The binder covered a broad, mostly helical surface of an ECF-subfamily RNA polymerase sigma-70 factor from Pedobacter, where aromatic and aliphatic side chains lay among charged ones.

Target: MSNYREFSDVELIELLQSDGDFNGAFTVIYDHYFPPLVLHADRMLADMDLAKDIVQELFTKLFQQRKDIHINTSLKSYLYAAVRNRVFDNLKHAKVKMIYAEDFFAYVKDSPELADELVCLKELAKVIDSEIEKMPPKMREIFELSRKQFVSQKEIAKMLNVSENTVNNQIQRAIKKLRNNDFLQTRLIF

Starting binder: MPKTPEELYRIFFRLVEENRLTPEQAEAAYRLFTAILTQLAVFSDDPEKSRRVYDLAKRFLESLR

Co-folded model of the target and the binder:
């Protein structure tokens, strides 16, 4: 019998989505990710009990929908983004009359001085995402956790069982790759 | 004194809650906000560009009010 704790995240996902021992895969994923995801949710919510509830619900859904999920990034990035999305679902928001307010542009359309900047920001975000997709897998995983999920370098190092210097070096190399992109250096923002 | 990226991150989540953005609005805003923070890192060694990106970050956060 295989020791699933030695499996890579890719192998764990494949097993989770199979008709094999998906319970074994789920247990390993849960044990490894539940504690850091709770801390991540608590950073956003400042409420440990709610953070635990949100992460528990995330794992319940992950198990129930295991064959139907599509993980296009690393498992780590997927789980951290899923926590943030559930945090947003749990934040209170104003009751509004029926209007079409489905994205950020609808919210800030009353800020004409930002209108041109918003177009530039959307293009900036697309270019950054494209450059991140081109990164080597290890660098990409670290950089997404650091910049898209805002996970500390210390926590990334602990999660990946590497030194903080290794994490920092990968982040600096990723920044250098972005810095070398002509579009990011040009006048789109400036 | 400019705020650190961590301080800007905390301000973002506070503004999302205080101004009661919907989940869809919060997600869209978060994508743009993290792009700005990434550009702050990209230009960290260029004070002129870093200041302009930081000013953009401030205007973006104020737009959430």
């Amino acid at each position: 019998m295989s020791n699933y704790r030695e499996f890579s995240d890719v192998e764990l996902i494949e097993l989770l989505q199979s008709d094999g021992d998906f319970n074994g895969a789920f247990t390993v994923i849960y044990d490894h990710y539940f504690p850091p995801l709770v801390l991540h949710a608590d950073r956003m919510l400042a409420d440990m009990d709610l953070a635990k509830d949100i992460v528990q619900e995330l794992f319940t859904k992950l198990f129930q929908q295991r064959k139907d999920i599509h993980i296009n990034t690393s498992l780590k990035s997927y789980l951290y983004a899923a926590v943030r999305n559930r945090v947003f679902d749990n934040l209170k928001h104003a009751k509004v009359k029926m209007i079409y307010a489905e994205d950020f542009f609808a919210y800030v359309k009353d800020s004409p001085e930002l209108a041109d900047e918003l177009v530039c920001l959307k293009e900036l975000a697309k270019v950054i995402d494209s450059e991140i997709e081109k990164m080597p897998p290890k660098m990409r995983e670290i950089f997404e956790l650091s910049r898209k999920q805002f996970v500390s370098q210390k926590e990334i190092a602990k999660m990946l069982n590497v030194s903080e210097n290794t994490v920092n070096n990968q982040i600096q190399r990723a920044i250098k790759k972005l810095r070398n992109n002509d579009f990011l250096q040009t006048r789109l923002i400036f | 004194m400019p705020k650190t990226p961590e301080e800007l991150y905390r301000i973002f989540f506070r503004l999302v809650e205080e101004n009661r953005l919907t989940p869809e609005q919060a997600e869209a805003a978060y994508r743009l906000f993290t792009a700005i923070l990434t550009q702050l890192a990209v230009f960290s060694d260029d004070p002129e560009k870093s200041r302009r990106v930081y000013d953009l970050a401030k205007r973006f956060l104020e737009s959430l009010r």

This 65-residue minibinder had three helices. Helix 1 met target M44 and F150, helix 2 ran from target F88 past L121 to R179, and helix 3 lay against target F104 and E117. All structures and outcomes here were predicted by computer, and none was measured. Each step made replacements in the current lead, the best design up to that point, and was compared with it.

## Step 1: P5L/P23I/Q25A

Binder P5, in helix 1, grazed target F150, while P23 and Q25, early in helix 2, rested on target F88/D89 and Y107, respectively. The variant ranked lower. Although L5 settled on F150, I23 lost F88 and A25 lost Y107. Giving up those aromatic neighbors may have outweighed the gain.

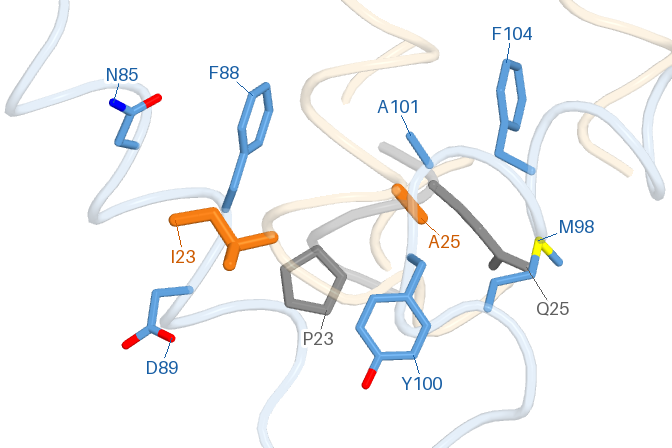
P23I/Q25A near target F88, D89 and F104, with old side chains gray, new ones orange and target residues blue. The close-ups each come from a single predicted structure, whose polar contacts are dashed; the description keeps to bonds found in a majority of the models.

## Step 2: L37I

L37, in binder helix 2, only brushed target F150. Changing it to its isomer lowered the ranking. I37 made no lasting contact, and binder P23 lost target D89. Isoleucine branches closer to the backbone, which may have suited this helical site less well.

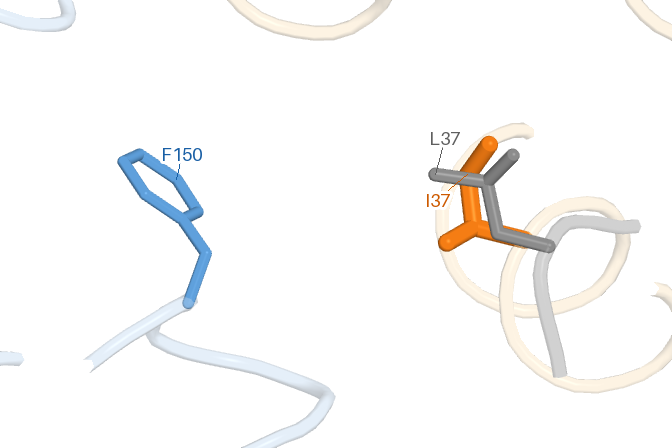
L37I beside target F150.

## Step 3: A29M/F43S/R65L

In binder helix 2, A29 sat against target F104 and F43 against Q185; the terminal R65 skimmed target Y107. This combination ranked far lower. No reliable complex was predicted, so the new contacts were unknown. Crowding at position 29 or lost bulk at 43 could have contributed.

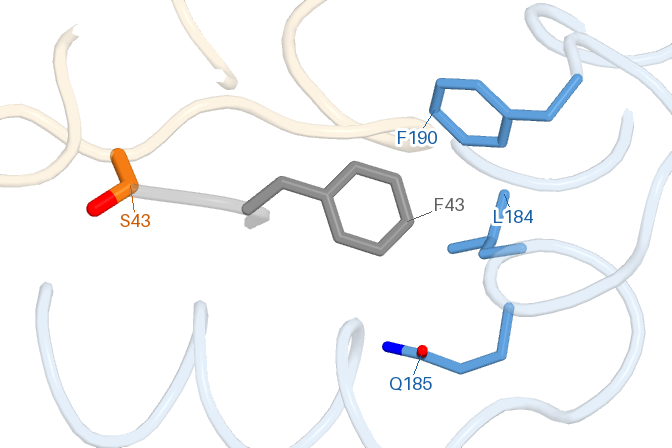
F43S, overlaid on the earlier pose, near target L184, Q185 and F190.

## Step 4: E27D/R31D/L56A

Binder E27 formed a salt bridge with target R84, R31 lay loosely by target A125 and D129, and L56 in helix 3 leaned on target E117. The ranking fell sharply. Yet D27 kept the bridge, and A56 found target F190. The contacts offered no clear explanation, though D31 may have been repelled by the acidic D129.

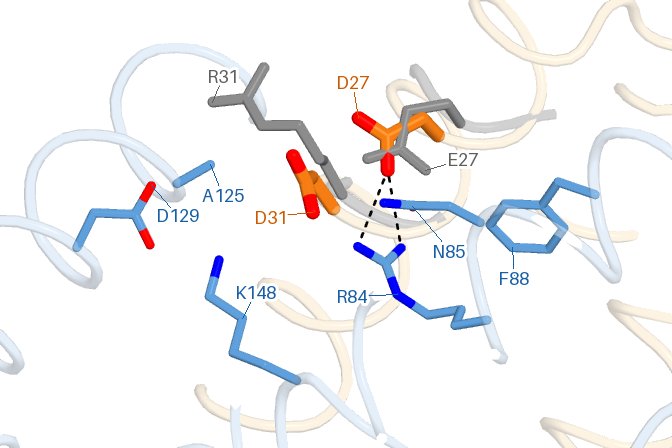
E27D/R31D near target R84, A125 and D129.

## Step 5: A35G/L37N/F60L

Binder A35 nestled against target L124 and A125, L37 grazed target F150, and F60 in helix 3 spanned target F104 and L121. The result ranked much lower and could not be placed confidently. Glycine tends to destabilize helices, and all three replacements trimmed nonpolar surface, so any could have been responsible.

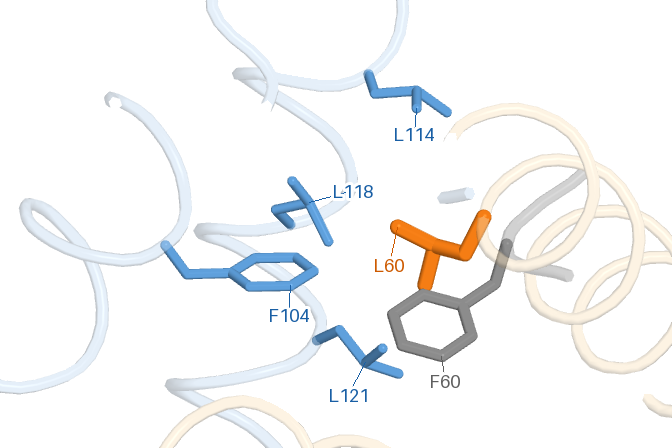
F60L near target F104, L114, L118 and L121.

## Step 6: F43E

At the end of binder helix 2, F43 lay on target Q185. This single replacement ranked far lower. E43 left Q185 and only skimmed target L184 and L188. A carboxylate was probably a poor substitute for a ring beside those leucines.

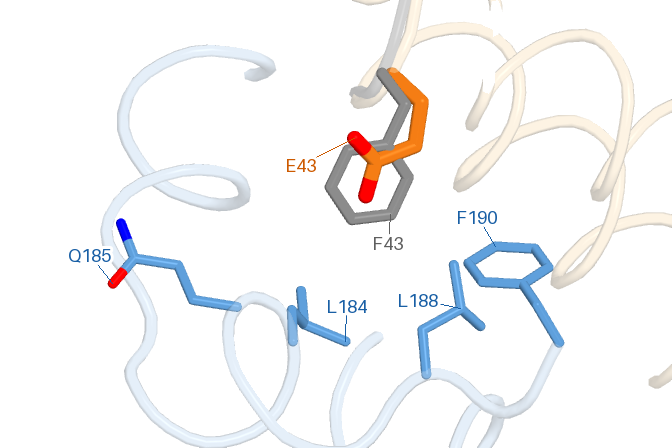
F43E among target L184, Q185, L188 and F190.

## Step 7: V16F/V53I/F60M

Binder V16 brushed target L91, V53 had no consistent partner, and F60 covered target F104 and L121. The design ranked far below the current lead, with no dependable binding arrangement. As in step 5, losing the F60 ring was a plausible cause, but the accompanying replacements prevented a firm conclusion.

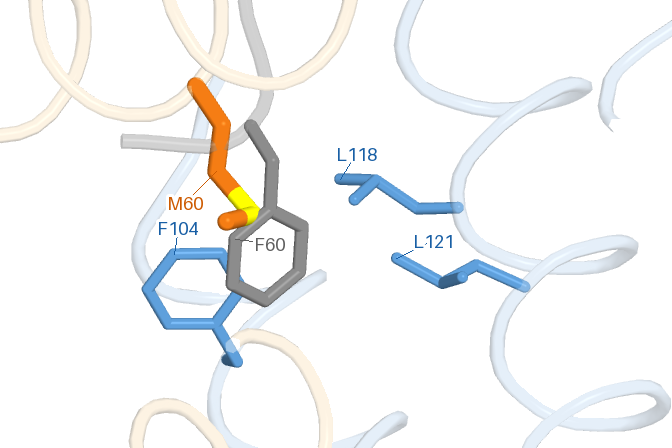
F60M near target F104, L118 and L121.

## Step 8: E17R

E17, late in binder helix 1, made only glancing contact with target L91 and K92. The charge reversal ranked higher and became the current lead. R17 hydrogen-bonded to the backbone of target M44 and lay against L45. Arginine likely helped by offering a hydrogen-bond donor on a stem long enough to pack.

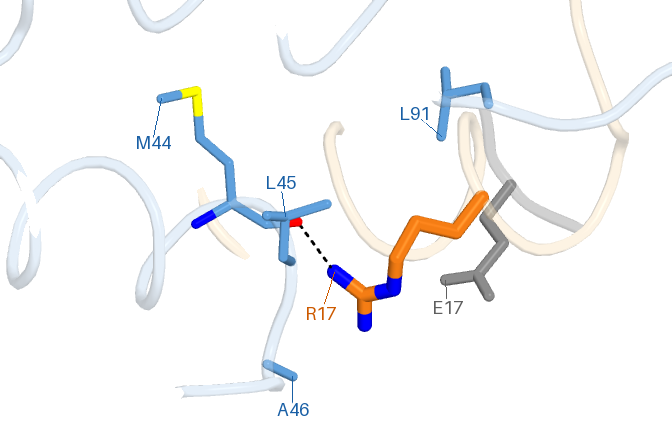
E17R near target M44, L45, A46 and L91.

## Step 9: R20G/Q39M/V42I

Binder loop residue R20 hovered by target K92 and H93. In helix 2, Q39 touched target L124 and hydrogen-bonded to the L184 backbone, while V42 met target L178 and R179. The trio ranked higher and was carried forward. M39 traded the hydrogen bond for packing against target I128, I42 preserved the valine's contacts, and G20 stayed peripheral. A better nonpolar fit or an easier loop turn may have helped.

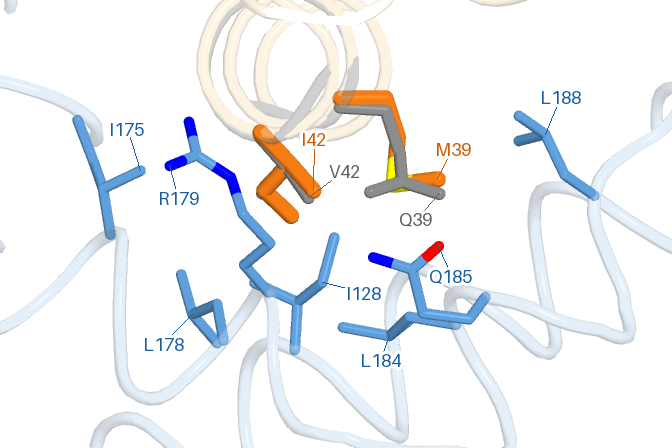
Q39M/V42I near target I128, L178, R179 and L184.

## Step 10: Y9R/L32V/K49A

These replacements spanned all three binder helices: Y9 touched target R43 and F150, L32 touched target F104, L121 and K122, and K49 hydrogen-bonded to target Q185 while touching L188. The variant ranked much lower. R9 brought positive charge close to R43, V32 lost F104 and K122 while gaining target F105, and A49 forfeited the hydrogen bond. Repulsion and poorer packing may both have mattered.

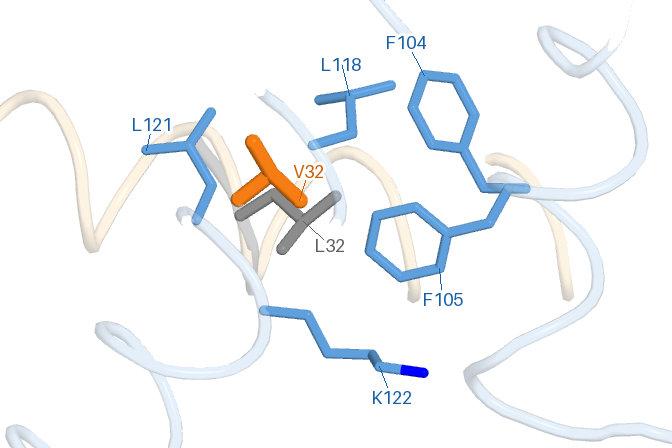
L32V near target F104, F105, L121 and K122.

## Step 11: Y9Q/A28E/R31Y

Binder Y9 again started against target R43 and F150, while A28 and R31 scarcely reached target F104 and A125, respectively. Ranking higher, this design became the current lead. Q9 retained F150, E28 packed against F104 and formed a salt bridge with target K122, and Y31 covered A125 and hydrogen-bonded to target D129. Fuller engagement of helix 2 was a likely reason, although no replacement was tested alone.

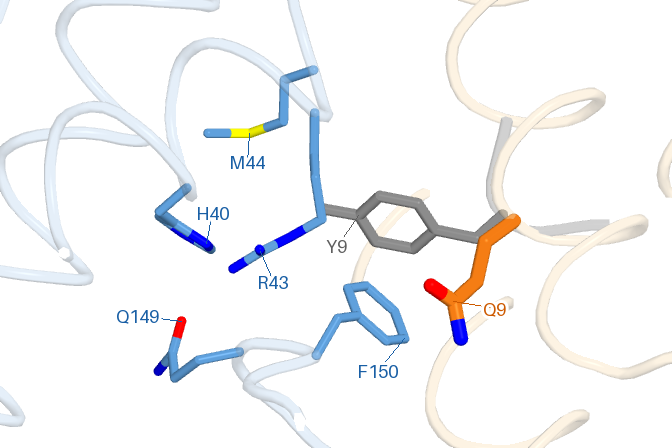
Y9Q near target R43, M44 and F150.

## Step 12: R17Y/I36S/S63T

Binder R17 held the target M44 backbone and touched L45 and L91, I36 rested on target L121, and S63 lay loosely near target F104 and Y107. The ranking dropped steeply. Y17 lost the hydrogen bond and most of the packing, and S36 hardly reached L121. Closer contact between T63 and the two rings apparently could not compensate.

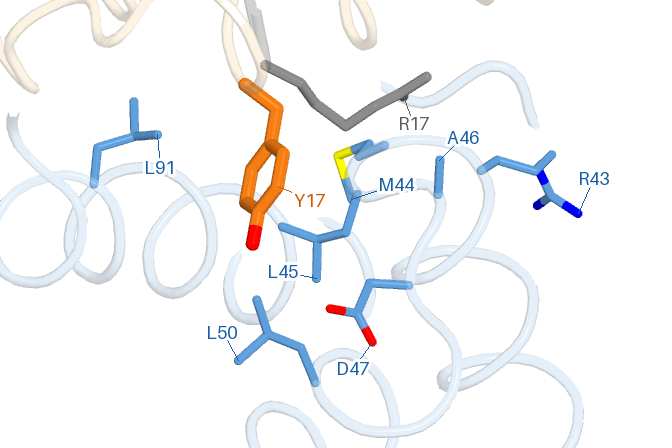
R17Y near target M44, L45 and L91.

## Step 13: R17F/G20I/T38Y

Binder R17 bonded to target M44, G20 skirted target K95 through K97, and T38 met target I128 and F143. This set ranked lower. Packing nevertheless spread: F17 kept target L45 and L91, I20 reached I99, and Y38 added I132, R147 and K148. Losing the M44 bond may have been costly, despite a new one from the F17 backbone to K95.

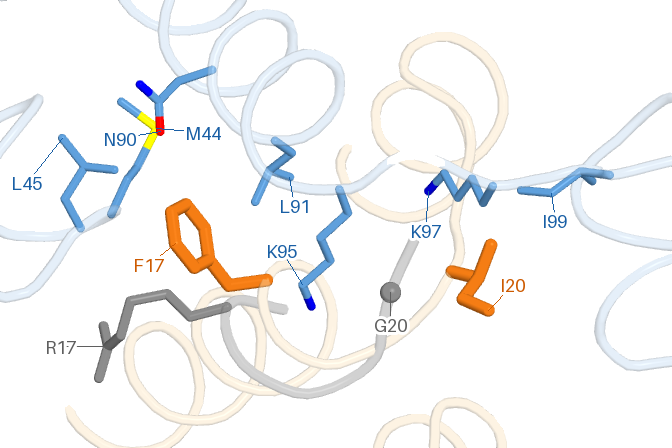
R17F/G20I near target L45, L91, K95 and I99.

## Step 14: N19E

N19, in the binder's first loop, lightly touched target K97 and Y107. The variant ranked about the same and was not kept. E19 remained at the fringe, near target K95 and Y107, where its charge presumably mattered little.

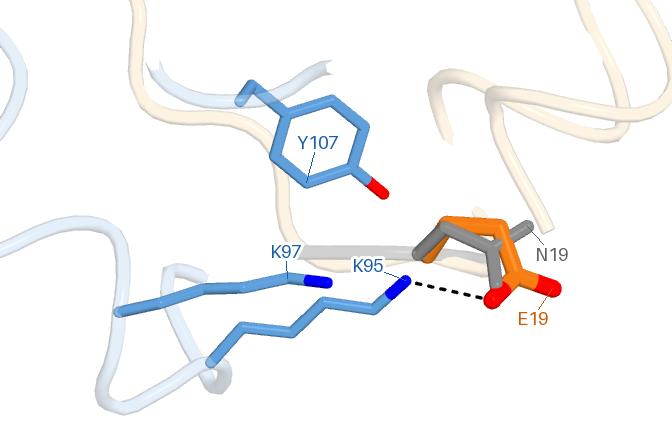
N19E near target K95, K97 and Y107.

## Step 15: G20K/L32V/L56K

Binder G20 bordered target K95 through K97, L32 bridged target F104, L121 and K122, and L56 leaned on target E117. The combination ranked far lower. K20 made little contact and K56 gained a salt bridge with E117, but V32 kept only L121. As in step 10, valine may have been too short.

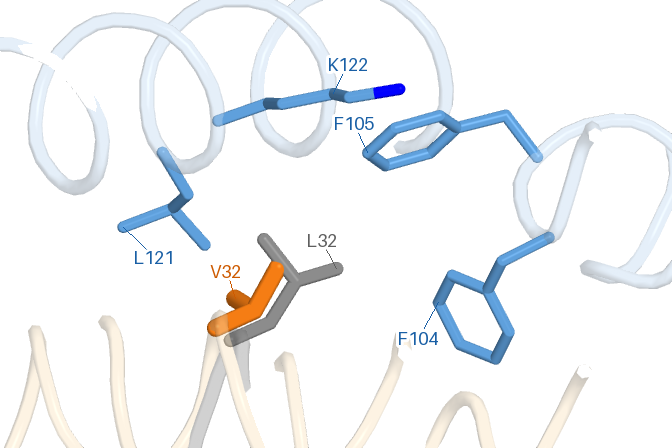
L32V beside target F104, F105, L121 and K122.

## Step 16: G20R/Y30F/A41L

Binder G20 lay at the edge near target K95, and A41 touched target I175. Binder Y30 sat among target R84, F88, K148 and F150, hydrogen-bonding to the K148 backbone. The design ranked below the current lead. R20 merely brushed target Y107, L41 added target R147, and F30 kept the packing without the hydrogen bond. The missing hydroxyl was a plausible but unproven cause.

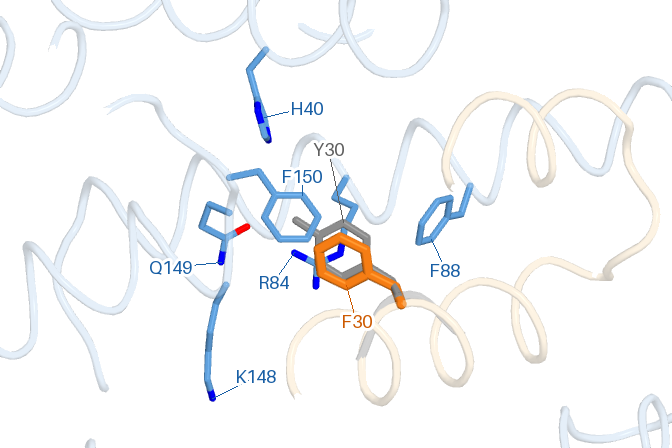
Y30F among target R84, F88, K148 and F150.

## What the predictions favored

The best design came from step 11. It carried Y9Q/E17R/R20G/A28E/R31Y/Q39M/V42I and ranked far higher than the start, with a confidently predicted interface.

Final binder: MPKTPEELQRIFFRLVRENGLTPEQAEEAYYLFTAILTMLAIFSDDPEKSRRVYDLAKRFLESLR

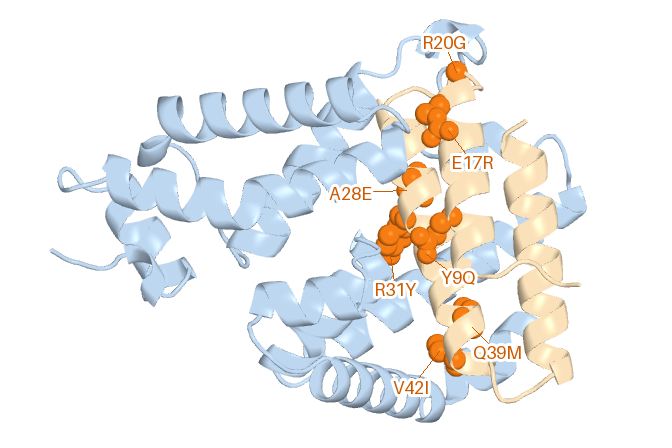
The final complex, with the target pale blue, the binder pale orange and side chains that differ from the start as orange spheres.

The predictions favored a largely nonpolar face on binder helix 2, supported by helix 3: L32 and F60 against target F104, I36 against L121, L37 against F150, M39 against I128, I42 against L178, and F43 against Q185. Single replacements supported leucine over isoleucine at 37 and, strongly, phenylalanine over glutamate at 43.

Around that face, they favored polar groups with specific partners. The clearest was binder R17, reaching the target M44 backbone. Grouped replacements also pointed to an acid at binder position 28 for target K122, and to tyrosines at 30 and 31 for the target K148 backbone and D129.

Choices to avoid, again inferred from groups, included shortening binder L32, removing the F60 ring, putting an aromatic residue at 17, and placing like charges beside target R43 or D129. Extra packing alone did not ensure better predicted binding.